# Reshaping a nanobody against dynein light chain

The target, a eukaryotic dynein light chain: MSEDMQQEAVEVAQEAMDKYNIEKEIAHHIKKEFDARKGATWHCIVGRNFGSFVTHETKHFIYFYLGHCAILLFKTQ

The starting nanobody: QVQLVESGGGLVQAGGSLRLSCAASGFTSPILLNAWYRQAPGKEREWVAAITTRGGFTKYADSVKGRFTISRDNAKNTVYLQMNSLKPEDTAVYYCYVFSRGDYWGQGTQVTVSA

This is the structural model for those sequences.
């Protein structure tokens, strides 16, 4: 994932966490923003303690911690 | 090589203050996000504060709002946590977190607040 796109992911996640407290709503906001800005299809998972194993488009994957949440964001197709 | 060096922990009486530092070196990609987490004995690691490098975003856990301040010195590539009005429940190992293409964790620094 490019540095600009990584920065954008952090900023969109920040906006989502300012608006929403429920993990599902945070994930929905991030996914919708990335679909709108970058084209379909993005997937987002937000939680405190989860495992994941996903297949993603090359250089379209980010995983980071923000506040109480871990945030996974990646693109398919 | 990437290094995170935490300092500033110690023993302090309730109501006192400490300033934690986390100096980052060896990163080849820009640091996008810094945070502090803490873990008390027998508890899960919990988030304390976060700061983004761009845009000036700061956010705090409810338990520390108004008492702790996170800040960053871009020239020194160092993040700070100013802890005021310390309480015994703030006793924990404090970990520096850095996001830069991946996640990085410091070794931890002990903060002990006595009654």
């Amino acid at each position: 994932m490019s540095e600009d796109m990584q920065q954008e992911a952090v900023e969109v996640a920040q906006e989502a966490m300012d608006k929403y407290n429920i993990e599902k709503e945070i994930a929905h906001h991030i996914k919708k923003e990335f679909d709108a800005r970058k084209g379909a299809t993005w997937h987002c998972i937000v939680g405190r303690n989860f495992g994941s194993f996903v297949t993603h488009e090359t250089k379209h994957f980010i995983y980071f911690y923000l506040g109480h949440c871990a945030i996974l964001l990646f693109k398919t197709q | 090589q990437v290094q995170l060096v935490e300092s500033g922990g110690g023993l302090v009486q309730a109501g006192g203050s400490l300033r934690l530092s986390c100096a980052a070196s060896g990163f080849t990609s820009p640091i996008l996000l810094n945070a502090w987490y803490r873990q008390a004995p027998g508890k899960e690691r919990e988030w304390v504060a976060a700061i983004t490098t761009r845009g000036g975003f700061t956010k705090y856990a409810d338990s520390v709002k108004g008492r702790f301040t996170i800040s960053r010195d871009n020239a020194k590539n160092t993040v700070y946590l100013q802890m005021n009005s310390l309480k015994p429940e703030d006793t924990a190992v404090y970990y520096c977190y850095v996001f830069s293409r991946g996640d990085y964790w410091g070794q931890g620094t002990q903060v002990t607040v006595s009654a």

The site combines a target helical face (E3, Q6, Q7, V10, E11, Q14, D18), a strand (I62 to L66) and the following loop (G67, H68). The nanobody's CDR1 and CDR2 lie mainly along the helix, while CDR3 and framework residues meet the strand and loop. Numbering is sequential along each chain, without an antibody scheme.

All structures, and all verdicts on whether binding rises, falls or holds, come from computation rather than measurement. Each trial modifies the running best, initially the starting nanobody.

## Trial 1: Y97->N

What happens when a CDR3 tyrosine shrinks to asparagine?

Prediction: Binding is about unchanged. Y97 packs against target Y65 and hydrogen-bonds to its backbone, whereas asparagine makes no lasting contact. Elsewhere, binder L33 shifts from target L66 to V10 and F64, a rearrangement that may compensate. Y97 stays.

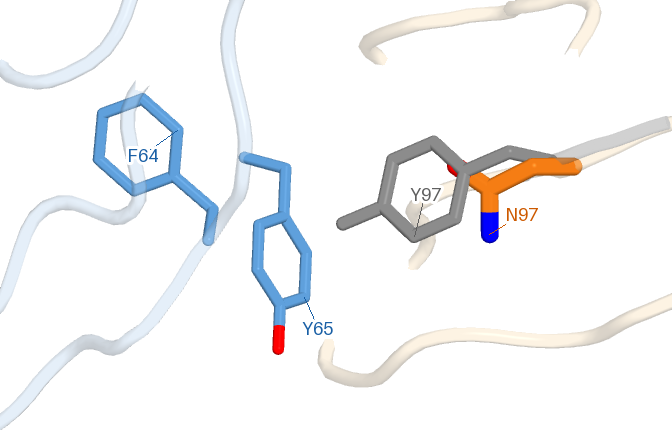
Y97->N near target F64 and Y65, with the old side chain gray, the new one orange and target residues blue. Here and below, any dashes link polar atoms that lie close in one sampled model; the text goes by what most predictions agree on, which may be fewer bonds.

## Trial 2: F57->E

How does an acid fare in place of this CDR2 ring?

Prediction: Little change in binding is expected. Packing on target Q14 disappears and glutamate sits near the like-charged D18. Both look unfavorable, so the contacts leave the tie unexplained. F57 stays.

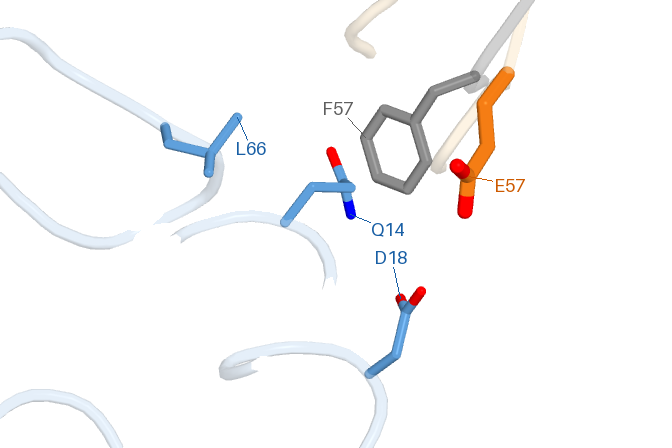
F57->E beside target Q14, D18 and L66.

## Trial 3: R54->I + F57->L

What if both CDR2 positions become aliphatic?

Prediction: Predicted binding holds about steady. Isoleucine preserves R54's packing on target Q7 but loses the salt bridge to E11, and leucine only grazes Q14. Those lost contacts seem dispensable here. Neither replacement is kept.

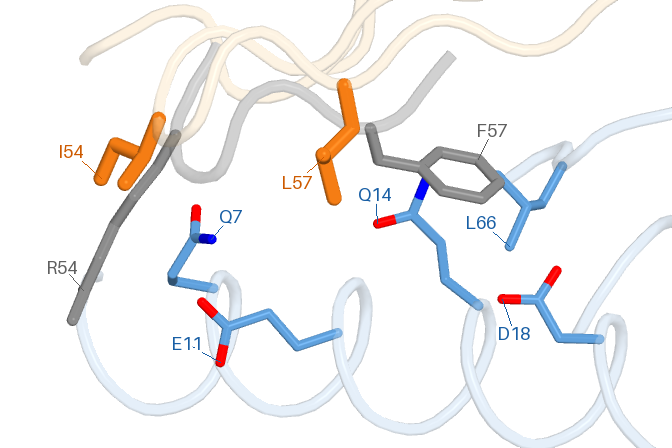
R54->I + F57->L with target Q7, E11, Q14 and D18.

## Trial 4: L32->K + F57->K

What do lysines in CDR1 and CDR2 do?

Prediction: The pair is expected to help, and both enter the running best. L32 simply packs on target Q6; K32 hydrogen-bonds to it, packs along E3, Q6 and Q7, and forms a salt bridge with E3. K57 retains packing on target Q14 and pairs with D18. Binder S29 and R101 also engage target E3. Positive charge plausibly suits this acidic helix, though the credit cannot be divided.

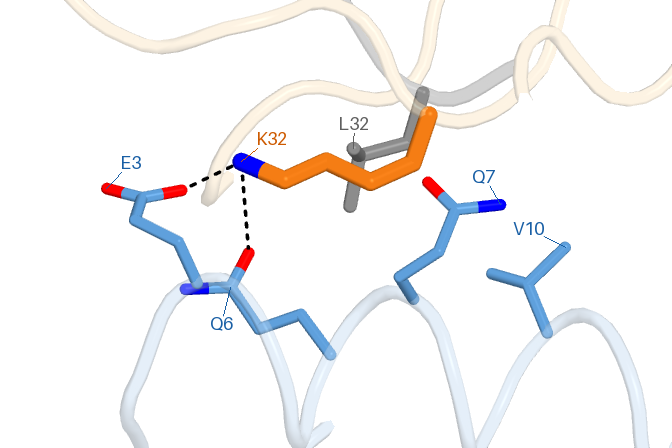
L32->K beside target E3, Q6, Q7 and V10.

## Trial 5: T52->L

What follows when a CDR2 threonine grows into leucine?

Prediction: Predicted binding is stronger, and L52 is carried forward. Threonine scarcely reaches target V10 and Q14, while leucine packs against both and against E11. The longer, nonpolar side chain probably fills spare room beside the helix.

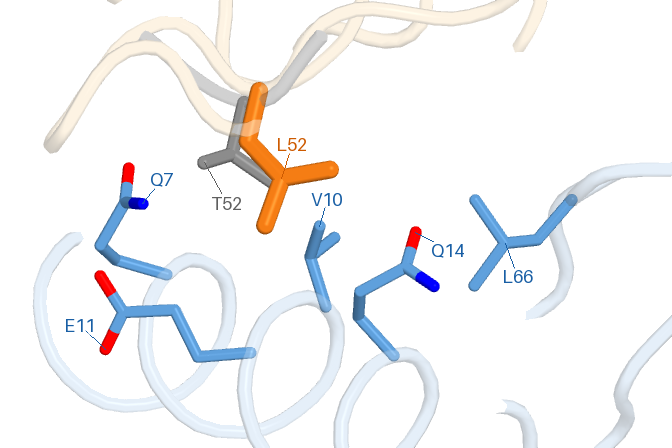
T52->L facing target V10, E11 and Q14.

## Trial 6: F99->E

Can glutamate stand in for this CDR3 phenylalanine?

Prediction: The replacement is predicted to diminish binding sharply. F99 rests on target V10, I62 and F64, and the variant has no reliable bound arrangement. Burying a charge in that hydrophobic patch would likely be costly. F99 stays.

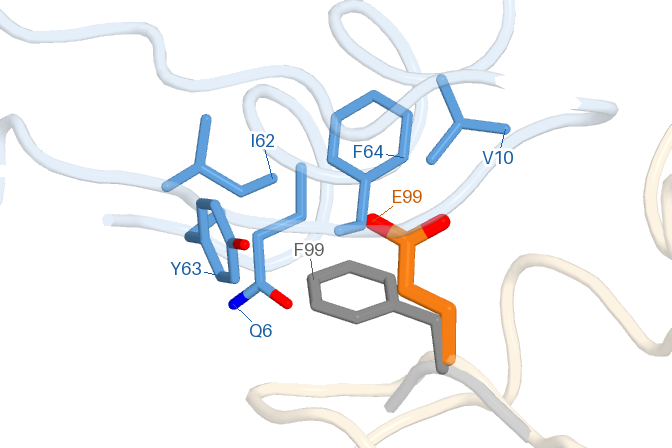
F99->E, overlaid on the earlier design's pose, with target V10, I62 and F64.

## Trial 7: R101->G

What does removing this CDR3 side chain do?

Prediction: Binding is expected to stay much the same. Arginine's salt bridge to target E3 and hydrogen bond to the M1 backbone vanish, but the binder backbone still bonds to target Q6. The side chain apparently adds little. The running best is unchanged.

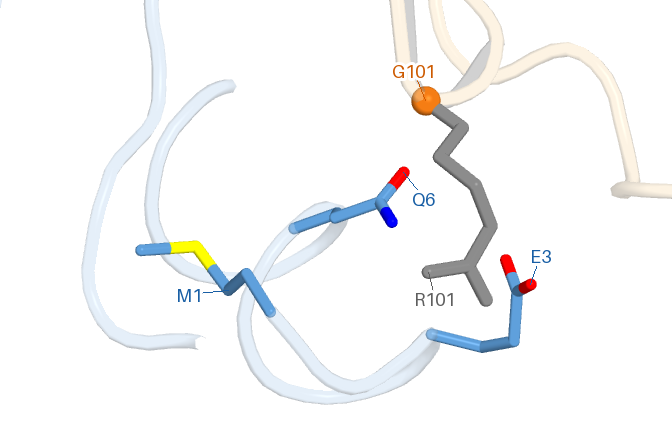
R101->G near target M1, E3 and Q6.

## Trial 8: Y97->S

How does serine fare at this CDR3 position?

Prediction: It is expected to hurt, so Y97 stays. The packing and backbone hydrogen bond with target Y65 go, and binder W105 also loses Y65, although D103 picks it up. Asparagine's earlier tie came in a different background, so the cost may depend on both the substitute and its neighbors.

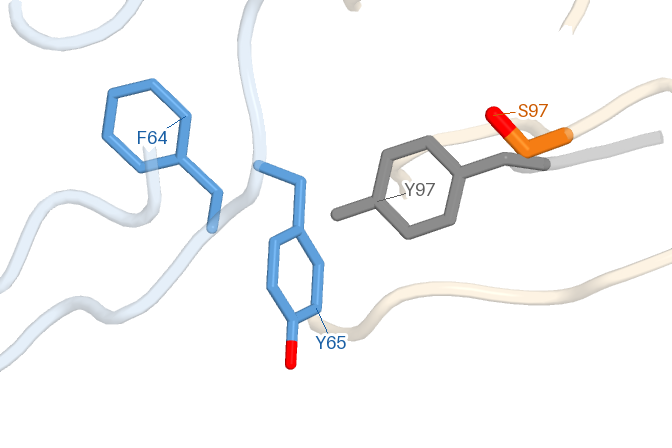
Y97->S beside target F64 and Y65.

## Trial 9: L52->R + D103->E

What about arginine in CDR2 with a longer acid in CDR3?

Prediction: Predicted binding is far weaker, and both are dropped. L52 packs on target V10, E11 and Q14, while D103 only brushes Y65. The variant cannot be placed with confidence. Arginine may crowd the space leucine fills, but its effect is not isolated.

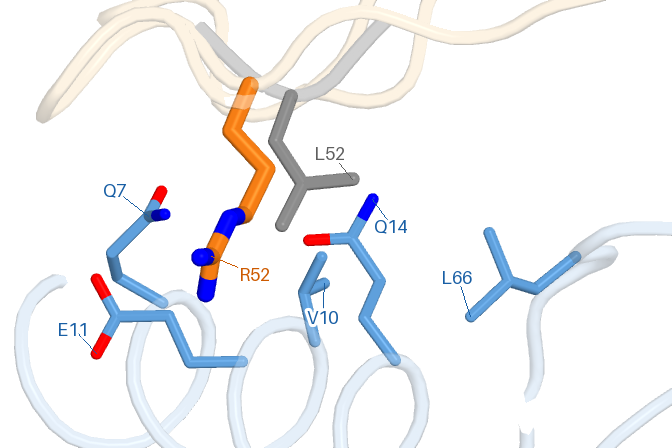
L52->R with target V10, E11 and Q14.

## Trial 10: L33->I + F99->W

What comes of a leucine isomer in CDR1 and a larger ring in CDR3?

Prediction: Together they are predicted to boost binding, and both are kept. I33 adds target V10 and F64 to leucine's contact with L66. W99 retains target I62 and F64, trades V10 for Q6, and hydrogen-bonds to the Y63 backbone, which phenylalanine's ring cannot do. Fuller coverage of the hydrophobic patch may outweigh contacts lost elsewhere, including binder L52's with target E11.

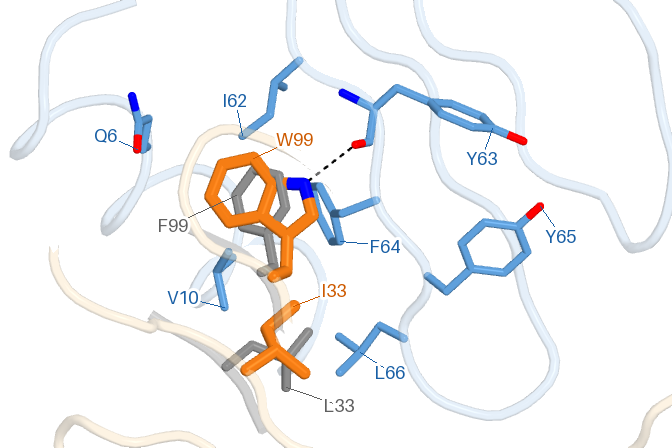
L33->I + F99->W with target Q6, V10 and I62 to L66.

## Trial 11: L52->G + R101->G

What if CDR2 and CDR3 each take a glycine?

Prediction: Predicted binding is weaker, and neither is kept. G52 gives up packing on target V10 and Q14, G101 loses M1 and E3, and binder I33 and K57 shed contacts too. Since R101->G alone was neutral in an earlier background, losing leucine is the likelier cause.

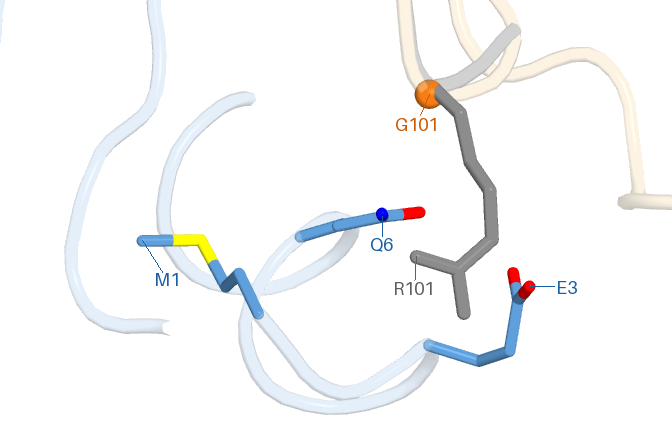
R101->G beside target M1, E3 and Q6.

## Trial 12: I33->W + L52->T + R54->Y

How do aromatics in CDR1 and CDR2 combine with the original threonine?

Prediction: The trio is expected to hurt badly and is discarded. No dependable complex emerges. Tryptophan may be too bulky for I33's place against target V10, F64 and L66, but the replacements also remove leucine's helix packing and R54's salt bridge to target E11.

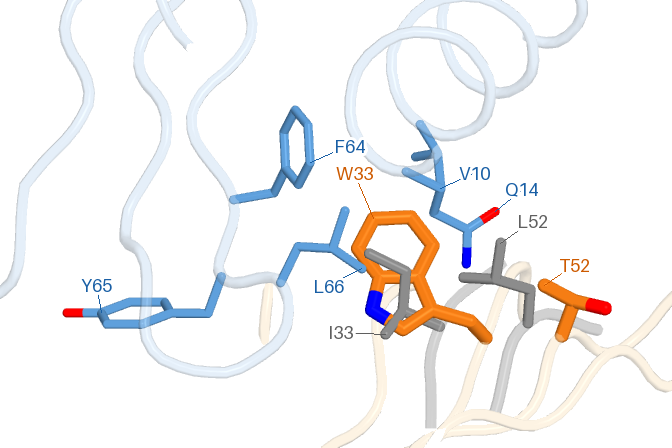
I33->W + L52->T with target V10, Q14, F64 and L66.

## Trial 13: S29->T + W99->A + D103->I

What happens with a threonine in CDR1 and two nonpolar replacements in CDR3?

Prediction: Predicted binding falls steeply, and all are set aside. T29 packs on target E3 instead of hydrogen-bonding to it. A99 abandons tryptophan's contacts with target Q6, I62, Y63 and F64. I103 gains packing on Y63 and F64, seemingly too little to offset the losses.

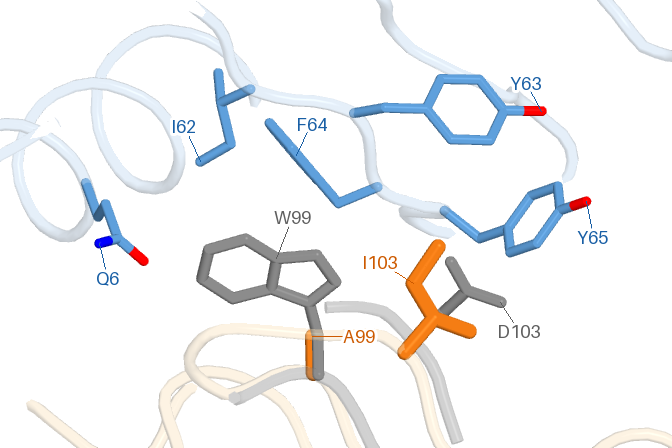
W99->A + D103->I with target Q6 and I62 to Y65.

## Trial 14: I33->R + Y97->Q

Can these CDR1 and CDR3 positions take long polar side chains?

Prediction: Much weaker binding is expected, so both are dropped. The variant's placement is uncertain. Arginine would bring charge to the nonpolar target V10, F64 and L66, and glutamine lacks the ring that lies on Y65. Either could contribute.

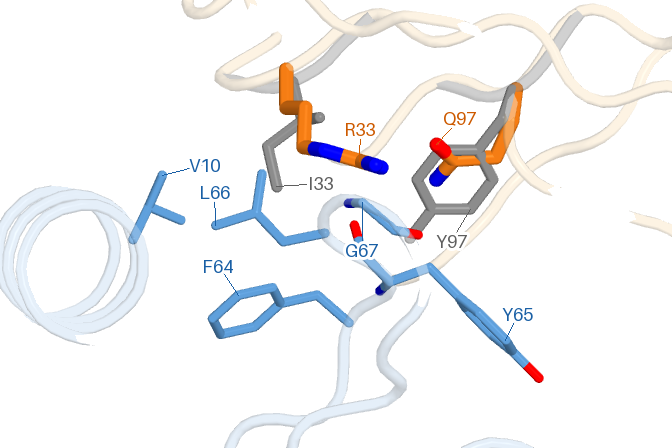
I33->R + Y97->Q, overlaid on the earlier design's pose, with target V10, F64, Y65 and L66.

## Trial 15: K32->S + W99->I

What do smaller side chains do at these CDR1 and CDR3 positions?

Prediction: They are predicted to diminish binding greatly, and neither is kept. The model finds no convincing fit. Serine cannot reproduce lysine's salt bridge to target E3, nor isoleucine the tryptophan's hydrogen bond to Y63, so the binder may lose its hold on helix and strand together.

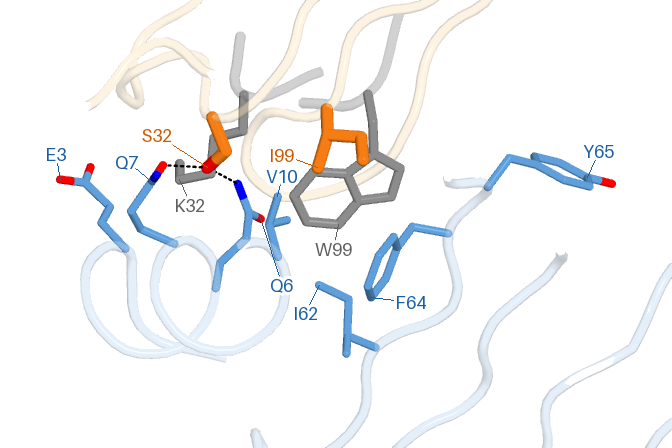
K32->S + W99->I with target E3, Q6, I62 and F64.

## Trial 16: P30->Y + R101->S + D103->L

How does a CDR1 tyrosine fare alongside two uncharged CDR3 residues?

Prediction: Stronger binding is predicted, and all three join the running best. Y30, like proline, hardly touches the target. S101 exchanges arginine's bonds to target M1 and E3 for a hydrogen bond to Q6. L103 packs on target Y63 and Y65, where aspartate only skimmed Y63. Leucine against aromatic rings is a plausible benefit, though untested alone.

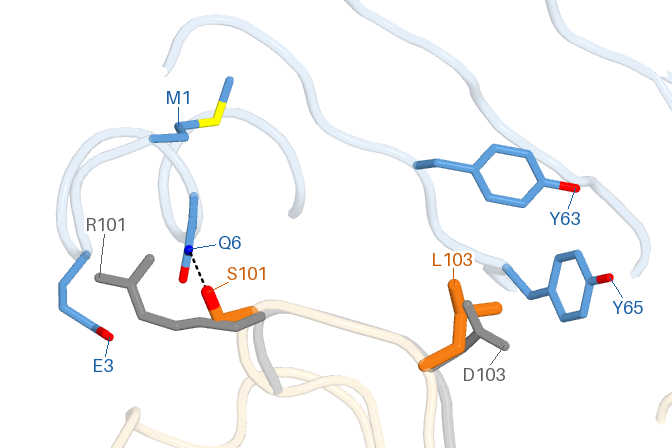
R101->S + D103->L with target M1, E3, Q6, Y63 and Y65.

## Trial 17: S29->D + W99->L

What about aspartate in CDR1 with leucine in CDR3?

Prediction: This pair is expected to hurt and is not kept. D29 replaces a hydrogen bond to target E3 with a close approach of like charges. Of tryptophan's target partners, L99 retains only F64. Repulsion and thinner packing may both matter.

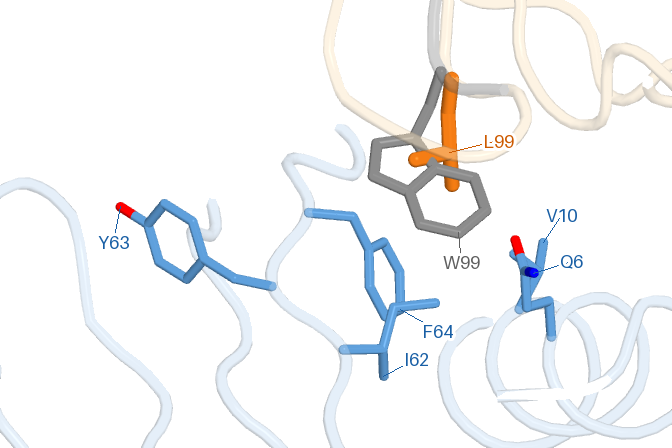
W99->L with target Q6, I62, Y63 and F64.

## Trial 18: Y97->R + S101->Q

What follows from arginine and glutamine in CDR3?

Prediction: Predicted binding is much weaker, and both are dropped. With no trustworthy bound structure, the cause is unclear. Arginine may fit poorly where tyrosine meets target Y65, or glutamine may be too long to copy serine's bond to Q6.

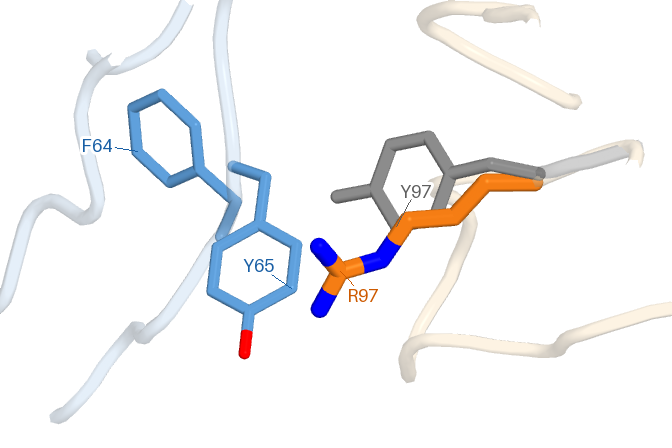
Y97->R, overlaid on the earlier design's pose, with target F64 and Y65.

## Trial 19: S29->R + K32->Y + I33->M

How does CDR1 respond to three replacements at once?

Prediction: They are predicted to diminish binding severely, and none is kept. R29 loses serine's hydrogen bond to target E3. Y32 still packs on Q6 and Q7 and bonds to the E3 backbone, but lacks lysine's salt bridge and Q6 hydrogen bond. M33 keeps isoleucine's partners, so the lost polar contacts are the likelier explanation.

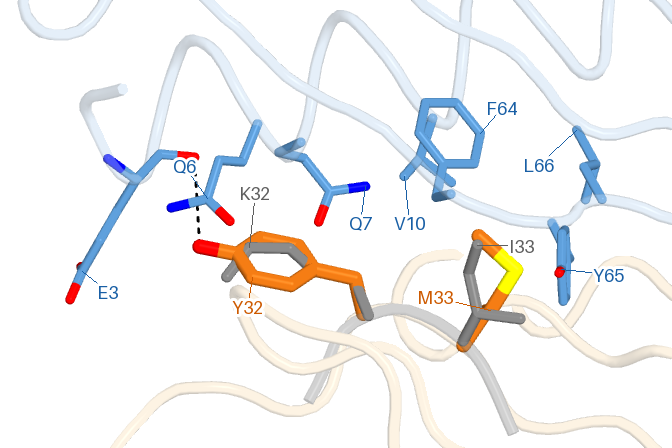
K32->Y + I33->M with target E3, Q6, Q7, V10, F64 and L66.

## What the target asks of a binder

The overall best comes from trial 16: QVQLVESGGGLVQAGGSLRLSCAASGFTSYIKINAWYRQAPGKEREWVAAILTRGGKTKYADSVKGRFTISRDNAKNTVYLQMNSLKPEDTAVYYCYVWSSGLYWGQGTQVTVSA

It carries P30->Y + L32->K + L33->I + T52->L + F57->K + F99->W + R101->S + D103->L. Its interface is modelled with confidence, and its predicted binding is far stronger than the starting nanobody's.

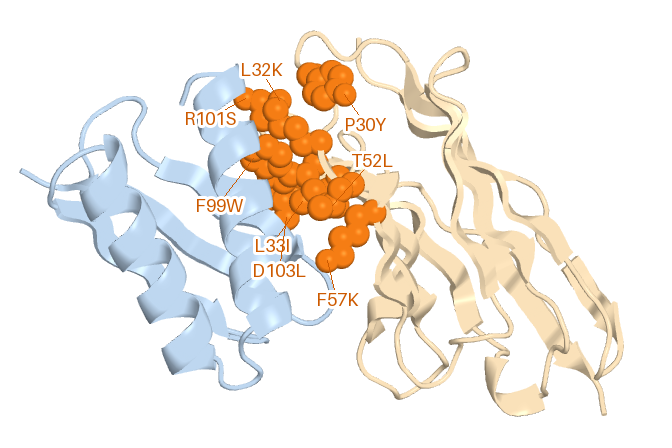
The final complex, with the target pale blue, the binder pale orange and side chains that differ from the start as orange spheres.

The predictions favor a well-filled hydrophobic center. Binder I33 and W99 cover target V10, I62, F64 and L66, with tryptophan also bonding to the Y63 backbone, and L52 packs against target V10 and Q14. Along the strand, they favor binder Y97 and L103 against target Y65, supported by framework W105, while framework Y37 and W47 meet target G67.

Around that center, they favor lysines at binder 32 and 57, facing target E3 and D18, and small hydrogen-bonding residues at 29 and 101. Several of these preferences rest on combined replacements. Salt bridges are not all equally valuable: those from binder R54 and R101 can be lost with little predicted change.

The predictions argue most clearly against an acid at binder 99. Designs that shrink 99, put arginine at 33, 52 or 97, strip 52 to glycine, or give up K32 also fare poorly, though always with other replacements alongside.